The target is a glyoxalase/bleomycin resistance protein/dioxygenase from Actinomycetota.

Target sequence: MPRFHHANLGMPPGLDEREGAFLVGVLGYRKLVPPAELVGRAQWYEADDGSQIHLSVDPDHRPAARAHTAIEVDDGVEGRLDTAGVPYRSANAGDLVVIFCDDPAGNHWELRRPLSR

Starting antibody Fv, with VH and VL each numbered sequentially: VH: QVQLVQSGAEVKKPGASVKVSCKASGYTFTSYEMHWVRQAPGQGLEWMGYIEPDDGDTKYNEKFKGKATMTSDTSASTAYMELSSLRSDDTAVYYCARLMPILDVFDYWGQGTTVTVSS VL: DIVMTQSPSTLSASVGDRVTITCKASQSIGNGLAWYQQKPGKAPKLLISDLLLKFSGVPSRFSGSGSGTEFTLTISSLQPDDFATYFCQQVYDDPSTFGQGTKLEIK

Structure prediction before any mutation:
Amino acid sequence: MPRFHHANLGMPPGLDEREGAFLVGVLGYRKLVPPAELVGRAQWYEADDGSQIHLSVDPDHRPAARAHTAIEVDDGVEGRLDTAGVPYRSANAGDLVVIFCDDPAGNHWELRRPLSR
Amino acid sequence: QVQLVQSGAEVKKPGASVKVSCKASGYTFTSYEMHWVRQAPGQGLEWMGYIEPDDGDTKYNEKFKGKATMTSDTSASTAYMELSSLRSDDTAVYYCARLMPILDVFDYWGQGTTVTVSS
Amino acid sequence: DIVMTQSPSTLSASVGDRVTITCKASQSIGNGLAWYQQKPGKAPKLLISDLLLKFSGVPSRFSGSGSGTEFTLTISSLQPDDFATYFCQQVYDDPSTFGQGTKLEIK
């Protein structure tokens, strides 16, 4: 039975703190320490279910125009996006709110949550 | 905060060319395809093609191959579309529009640039 | 190319009316359809994508439905601000194509 382990995304050098603030402060991940051989070249983040996002430092990072990452998030995400000054678009589908935004490296994100009452 | 601001209206004679600009702000310019859509007077919308600003790749609607040339300047966050060998039936409003990658719809549009071709 | 055919071309209605605009695709496009509103002299504005996704700021009176080849945009109680031209767009296959538009005129 396959289980999701992690996805790897790119970022240009110098965005470590900004990507961390996005993944931890806006999305709610916890930062991990990567293997010693990857320090300075990768950053790892973990969700409560054990799934992970890995960021690889790539001086030539060019975010894919038609690729994205989708995650489930809590009711507070829009407030955290607003506080962080991250532009986003939202839409509703029944009891589902879908939010579209980019991280500092330009990777595309789809954030999904129940419609709050 | 996302804005697409296009260059001003143009009046041209048949046989001339025109280059329309579309300056983007409020987002990472190289992360989104920039599409061009035309609207002839009293007509509907017609997709012309797009550019990927990160590598300069383009795709054109077959109808506009040889007519339109799409380029970008990533340092200026600006996309361009040049129309060559203008004819009177090239008279239209030309829009740039950003592709929303997950849904493949146009979430933000420029204000439009009117190109008038008259003899 | 997938041809998108809207009906009616022009619709006259009064404030408070329920109006329906239809878009037909020349082949199945699944749910790959979007609706735009365009006011005179302005760029189109995205209203609904994937039939069910209504973007924030779009009034609750707008809804989309359909699948496959036939799709509708409904305005449940027409308001003066709804005077505009409406376009559908298929985003299923290249080249992406638009319907010819429906001009909604308020009586």

Every structure and binding outcome described here is a computed prediction, and none has been measured.

## Trial 1: VH M100W

VH Met100, in CDR-H3, rests against Arg89 and Phe100 on the target's strands. M100W replaces its flexible side chain with a broad, rigid indole. Predicted binding is reduced, and the starting design remains the incumbent, the best design so far.

The mutant cannot be placed on the target with confidence, so there are no new contacts to interpret. One possibility is that methionine bends to fit a space that tryptophan cannot.

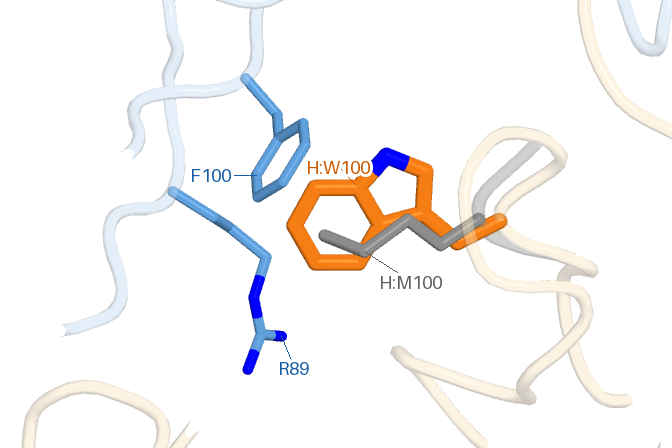
VH M100W beside target Arg89 and Phe100, with the old side chain in gray, the new one in orange and target residues in blue. Only one of the repeated predictions is pictured each time, with dashes for its possible hydrogen bonds; the text follows the consensus of the predictions, so the two can differ.

## Trial 2: VH S31F

In CDR-H1, VH Ser31 touches target Gly106 and hydrogen-bonds to its backbone, while the serine's own backbone bonds to target His108. S31F exchanges the small hydroxyl for an aromatic ring. Predicted affinity increases greatly, and the mutant becomes the incumbent.

The hydrogen bonds are gone, but the ring lies across target Pro63, Asp102, Ala105 and Gly106. Covering this patch probably repays more than the serine's bonds, for which water can compete. Contacts also shift elsewhere and may contribute: VH Glu52 gains a salt bridge to target Arg62 and VH Asp104 meets target Arg66, while VH Tyr32 leaves target His108.

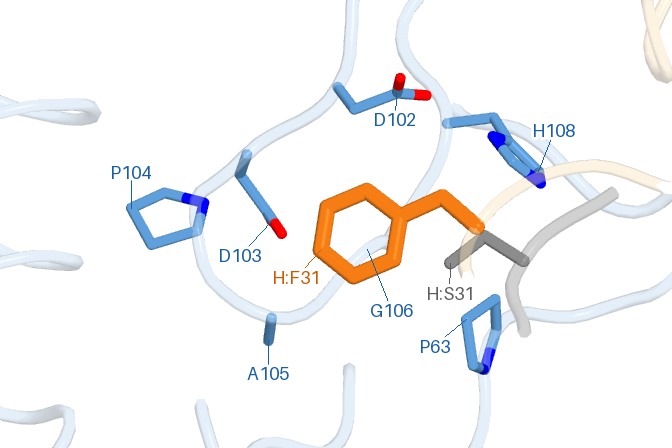
VH S31F with target Pro63, His108 and the stretch from Asp102 to Gly106.

## Trial 3: VL F55Y

VL Phe55, in CDR-L2, lies against target Arg89 and Ala91. F55Y adds a hydroxyl to its ring. Predicted binding is essentially unchanged, so the incumbent keeps phenylalanine.

Tyrosine touches the same residues, and nearby VL Leu53 picks up a contact with target Ala93. The hydroxyl finds no bonding partner on the target, which suggests that the shared ring does the work.

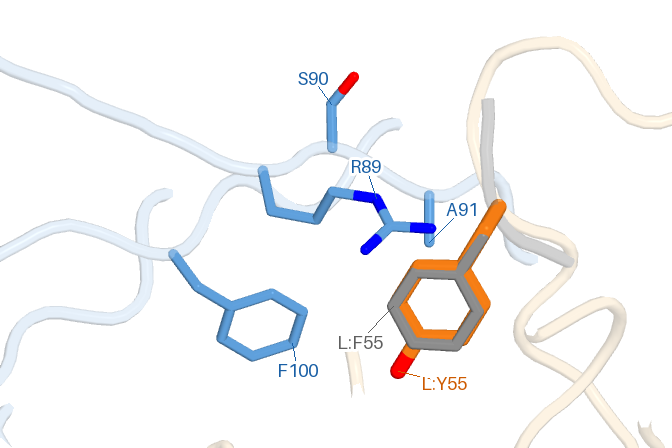
VL F55Y near target Arg89, Ser90, Ala91 and Phe100.

## Trial 4: VH I102Q

VH Ile102, in CDR-H3, sits among target His68, Phe100 and His108. I102Q replaces this branched hydrocarbon with a longer chain ending in an amide. The mutation is computed to be favorable and is carried forward.

Glutamine stays in contact with target His68 and Phe100 and adds a hydrogen bond to the backbone of target Trp109. VH Leu99 also comes to touch target Arg66. The likely advantage is that glutamine's methylene groups preserve much of the packing while its tip satisfies a backbone group, which isoleucine's side chain cannot do.

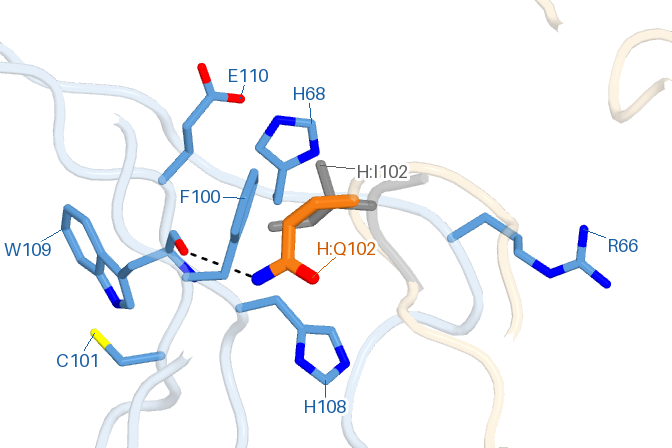
VH I102Q among target residues including His68, Phe100, His108 and Trp109.

## Trial 5: VH P101N

The neighboring VH Pro101 leans on target His108. P101N puts a polar, more flexible residue in its place. Predicted binding is weaker than the incumbent's, and proline stays.

Asparagine keeps the histidine contact and hydrogen-bonds to the backbone of target Ala65, while VH Leu99 loses touch with target Arg66. An added hydrogen bond is therefore no guarantee of progress. Proline restricts the backbone, and its help in shaping CDR-H3 may be worth more than the new bond.

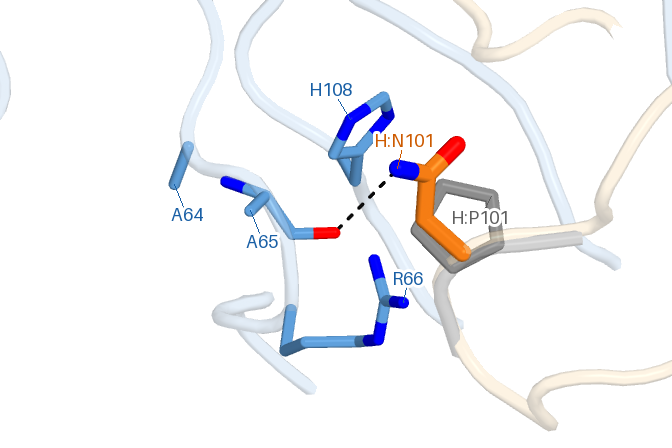
VH P101N with target Ala64, Ala65, Arg66 and His108.

## Trial 6: VH D107R

VH Asp107, near the end of CDR-H3, hydrogen-bonds through its backbone to target Arg89. D107R reverses its charge and lengthens the side chain. The change is predicted to be severely damaging and is discarded.

No reliable model of the bound mutant emerges, so the cause is uncertain. Although the original bond uses the backbone, the side chain can still matter: a positive charge might repel target Arg89, or losing aspartate might disturb the base of the loop.

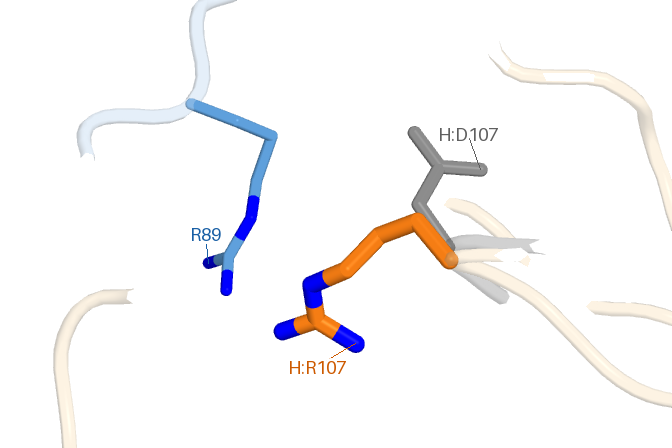
VH D107R next to target Arg89.

## Trial 7: VH F31S

VH Phe31 covers target Pro63, Asp102, Ala105 and Gly106. F31S restores the starting serine, now with VH Gln102 present. Predicted affinity decreases, and the incumbent stands.

Serine recovers the bond from its backbone to target His108 but leaves the ring's patch uncovered. Among other shifts, VH Met100 parts from target Arg89, and VH Asp104 loses a salt bridge to target Arg66. The ring appears useful whether VH position 102 holds isoleucine or glutamine.

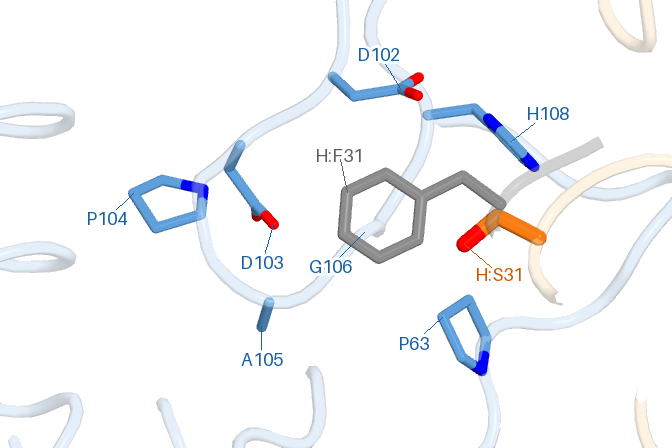
VH F31S facing target Pro63, Asp102 through Gly106, and His108.

## Trial 8: VH Y50G

VH Tyr50, in CDR-H2, only grazes target Arg66. Y50G removes its side chain altogether. The mutation is predicted to be tolerated, with no clear gain, and is not adopted.

Glycine makes no lasting contact with the target. VH Lys59 now lies near the similarly charged target Arg66, and VH Leu99 loses contact with that arginine, at no evident net cost. Despite its size, the tyrosine seems to add little to the interface.

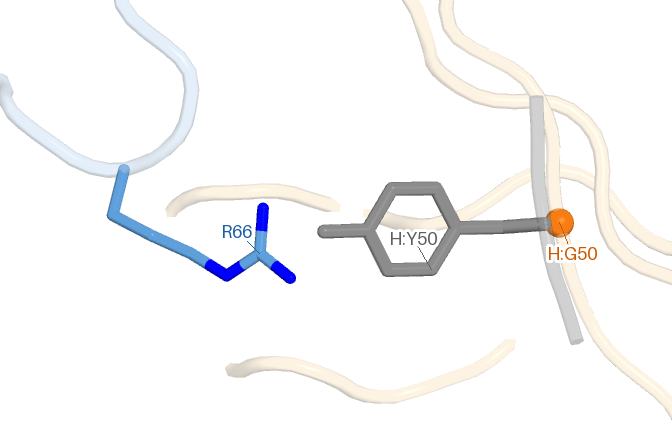
VH Y50G and target Arg66.

## Trial 9: VH P101N, Q102P and D104M

These mutations all fall in CDR-H3. In the incumbent, VH Pro101 touches target His108, and VH Asp104 forms a salt bridge with target Arg66. VH Gln102 contacts target His68 and Phe100 and bonds to the backbone of target Trp109. Together, P101N, Q102P and D104M are computed to be unfavorable, and none is kept.

VH Asn101 hydrogen-bonds to target His108 and the backbone of target Ala65. VH Pro102 retains the packing but has no amide to reach target Trp109, and VH Met104 touches target Arg66 without pairing with its charge. Earlier trials make the loss of VH Pro101 and Gln102 plausible causes, but this combination cannot apportion the blame.

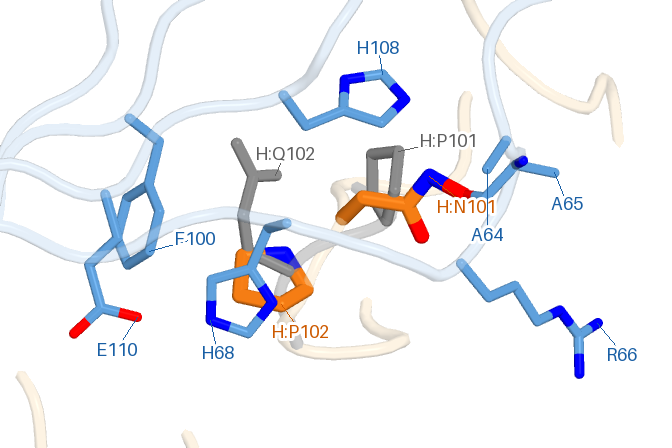
VH Q102P and P101N with target residues including Ala65, His68, Phe100 and His108.

## Trial 10: VH D55W

VH Asp55, in CDR-H2, lies against target Arg62 and forms a salt bridge with it. D55W substitutes a large, neutral aromatic group. Predicted binding stays about level, and the incumbent retains aspartate.

Tryptophan still contacts the arginine, though the salt bridge is lost. Aromatic faces often pack well against arginine, so one interaction may offset the other. Alternatively, this salt bridge may simply be worth little.

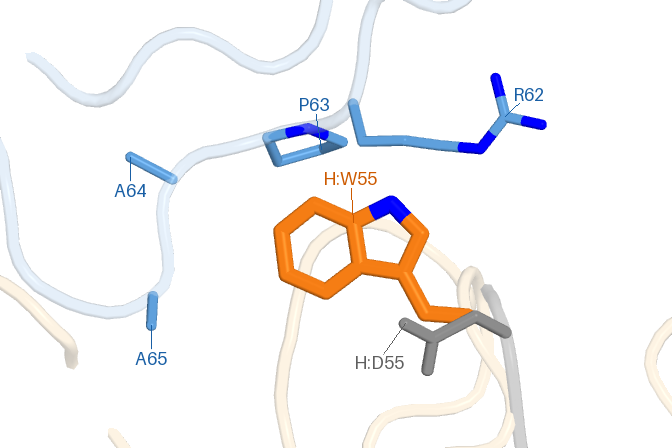
VH D55W alongside the target loop from Arg62 to Ala65.

## Trial 11: VL S56Y

VL Ser56, in CDR-L2, shares a backbone-to-backbone hydrogen bond with target Ser90. S56Y makes its side chain much larger. The computed effect on binding is neutral, and serine is kept.

The bond survives, and tyrosine adds packing against target Ser90 with no apparent benefit. The useful interaction here probably belongs to the main chain, which either residue can supply.

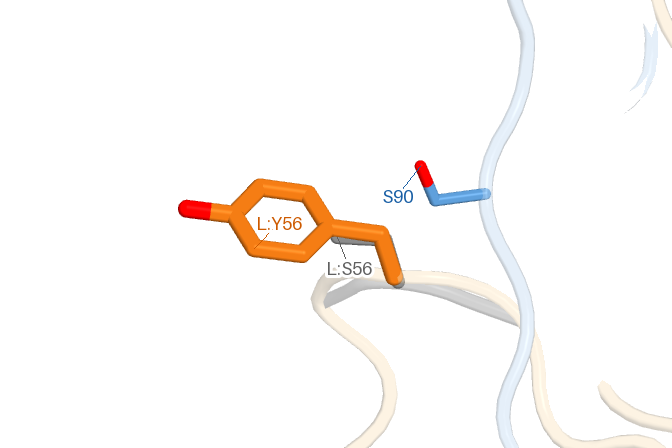
VL S56Y opposite target Ser90.

## Trial 12: VH Y32T and D104G, VL K54I

VH Tyr32, in CDR-H1, touches and hydrogen-bonds to target Asp102, and VH Asp104, in CDR-H3, pairs with target Arg66. VL Lys54, in CDR-L2, bonds backbone to backbone with target Asn92. Y32T and D104G shrink the VH residues, while K54I replaces a positive charge with a branched hydrocarbon. Predicted binding is improved, and the whole set enters the incumbent.

Neither VH Thr32 nor VH Gly104 keeps a consistent hold on the target, and VL Ile54 preserves the backbone bond. VH Gln102 gains a hydrogen bond to the backbone of target Cys101, while VH Phe31 leaves target Pro63 and VH Leu99 leaves target Arg66. Smaller residues may let the loops settle differently, but the contacts explain the gain only in part, and no single mutation can be credited.

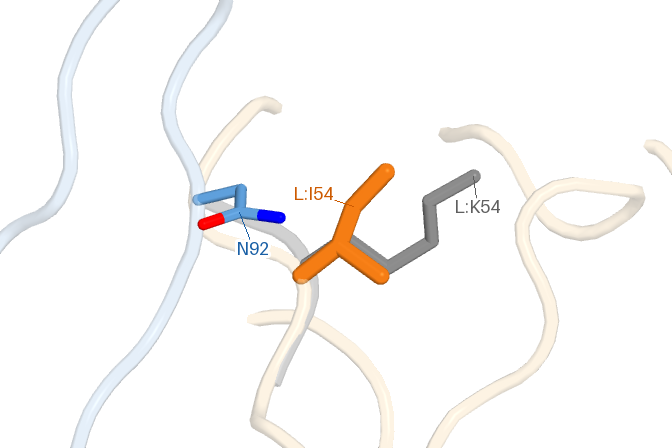
VL K54I beside target Asn92.

## Trial 13: VH L103D and D107Q, VL I54L

In CDR-H3, VH Leu103 rests on target Phe100, and the backbone of VH Asp107 bonds to target Arg89. VL Ile54 holds the backbone bond to target Asn92. L103D introduces a charge, D107Q removes one, and I54L moves a side-chain branch. Predicted affinity decreases sharply, so the incumbent is unaltered.

VH Asp103 forms a salt bridge with target Arg89 but also lies against target Phe100. VH Gln107 touches that arginine without the backbone bond, while VL Leu54 keeps its own bond. In addition, VH Met100 separates from target Phe100 and VH Tyr108 from target Arg89. A carboxylate against a nonpolar ring and disrupted packing around the arginine are both likely costs, though their effects cannot be separated.

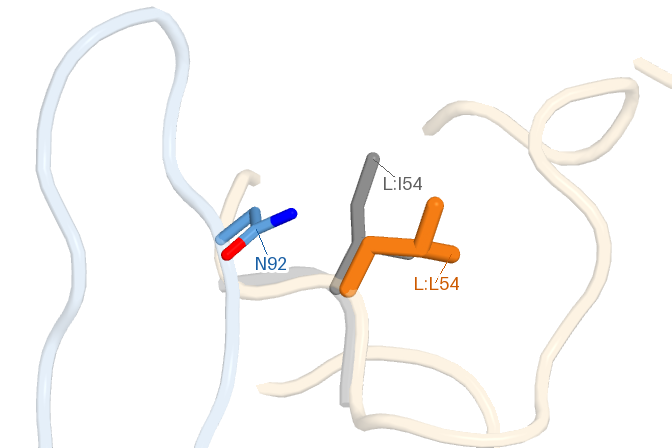
VL I54L with target Asn92.

## Trial 14: VH L103F

L103F alone enlarges VH Leu103, the CDR-H3 residue resting on target Phe100, while keeping it hydrophobic. The result is weaker predicted binding, and leucine remains.

The new ring still meets target Phe100 but gains no other partner, and VH Met100 loses its contact with target Arg89. As may be the case with VH M100W, extra aromatic bulk seems to fit this region less well than an aliphatic chain.

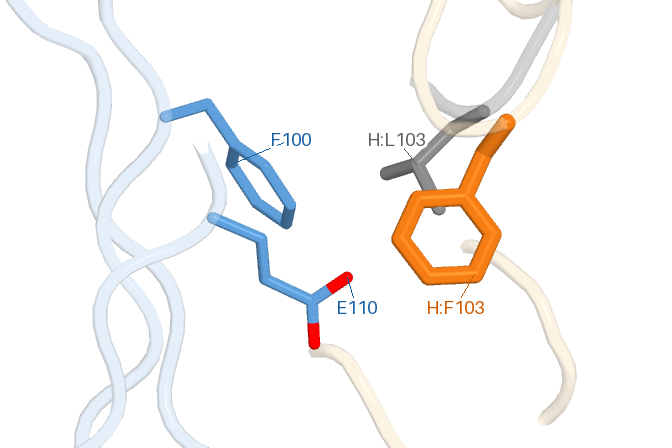
VH L103F near target Phe100 and Glu110.

## Trial 15: VH F31T

In the incumbent, VH Phe31 spreads over target Asp102, Pro104, Ala105 and Gly106. F31T places a small, branched, polar residue at this CDR-H1 position. Predicted binding is reduced, and phenylalanine is retained.

Threonine hydrogen-bonds to target Asp102 but gives up the broad packing. This agrees with the serine comparisons: the patch appears to reward coverage more than a hydroxyl's bonding.

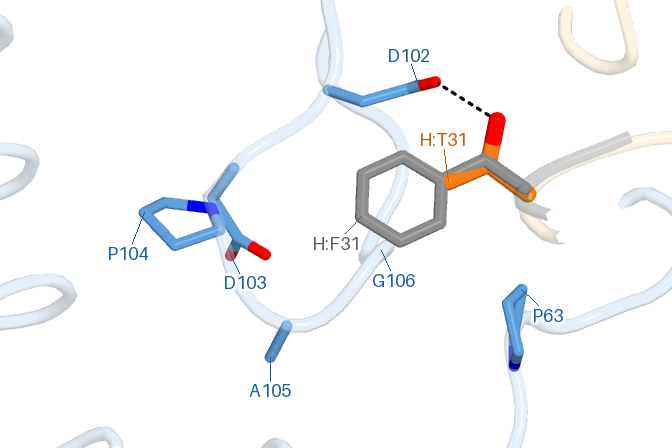
VH F31T with target Pro63 and Asp102 through Gly106.

## The resulting design

The best design overall comes from trial 12 and carries VH S31F, Y32T, I102Q and D104G with VL K54I. Its predicted binding is far stronger than that of the starting design, and its interface is modeled with confidence.

Final sequence: VH: QVQLVQSGAEVKKPGASVKVSCKASGYTFTFTEMHWVRQAPGQGLEWMGYIEPDDGDTKYNEKFKGKATMTSDTSASTAYMELSSLRSDDTAVYYCARLMPQLGVFDYWGQGTTVTVSS VL: DIVMTQSPSTLSASVGDRVTITCKASQSIGNGLAWYQQKPGKAPKLLISDLLLIFSGVPSRFSGSGSGTEFTLTISSLQPDDFATYFCQQVYDDPSTFGQGTKLEIK

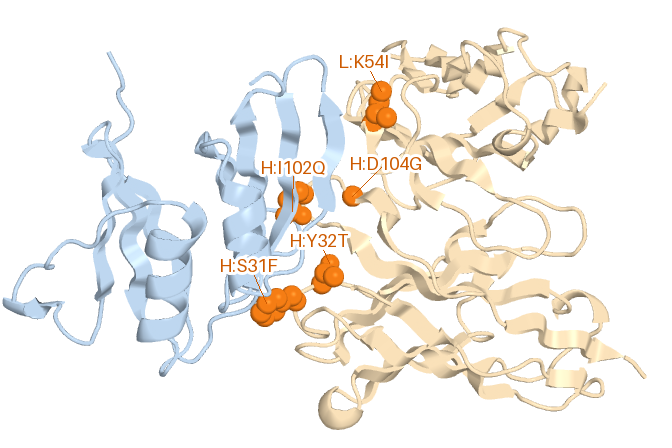
The whole final complex, with the target in pale blue, the binder in pale orange and the side chains that differ from the start as orange spheres.

Against this target, the predictions favor an aromatic ring at VH position 31, covering the target surface around Pro104, Ala105 and Gly106. They also favor glutamine at VH position 102, which packs among target His68, Phe100 and His108 while bonding to the backbone of target Cys101 and Trp109. Around it, the preferred residues are the flexible, nonpolar VH Met100, the rigid VH Pro101 and the aliphatic VH Leu103, with VH Asp107 and Tyr108 meeting target Arg89.

Acidic residues face the target's loop arginines: VH Glu33 pairs with Arg66, and VH Glu52, Asp54 and Asp55 with Arg62, although the charge at VH position 55 appears replaceable. CDR-L2 binds the target strand at Ser90 and Asn92 through its backbone, with packing from VL Leu53 and either phenylalanine or tyrosine at VL position 55. Small residues at VH positions 32 and 104 and isoleucine at VL position 54 are supported only as a set.

The predictions argue against small polar residues at VH position 31, bulky aromatics at VH positions 100 and 103, asparagine at VH position 101 and arginine at VH position 107. A charge at VH position 103 is also suspect, though it is tried only in combination. New hydrogen bonds and salt bridges appear most useful when they leave the existing packing and loop shape intact.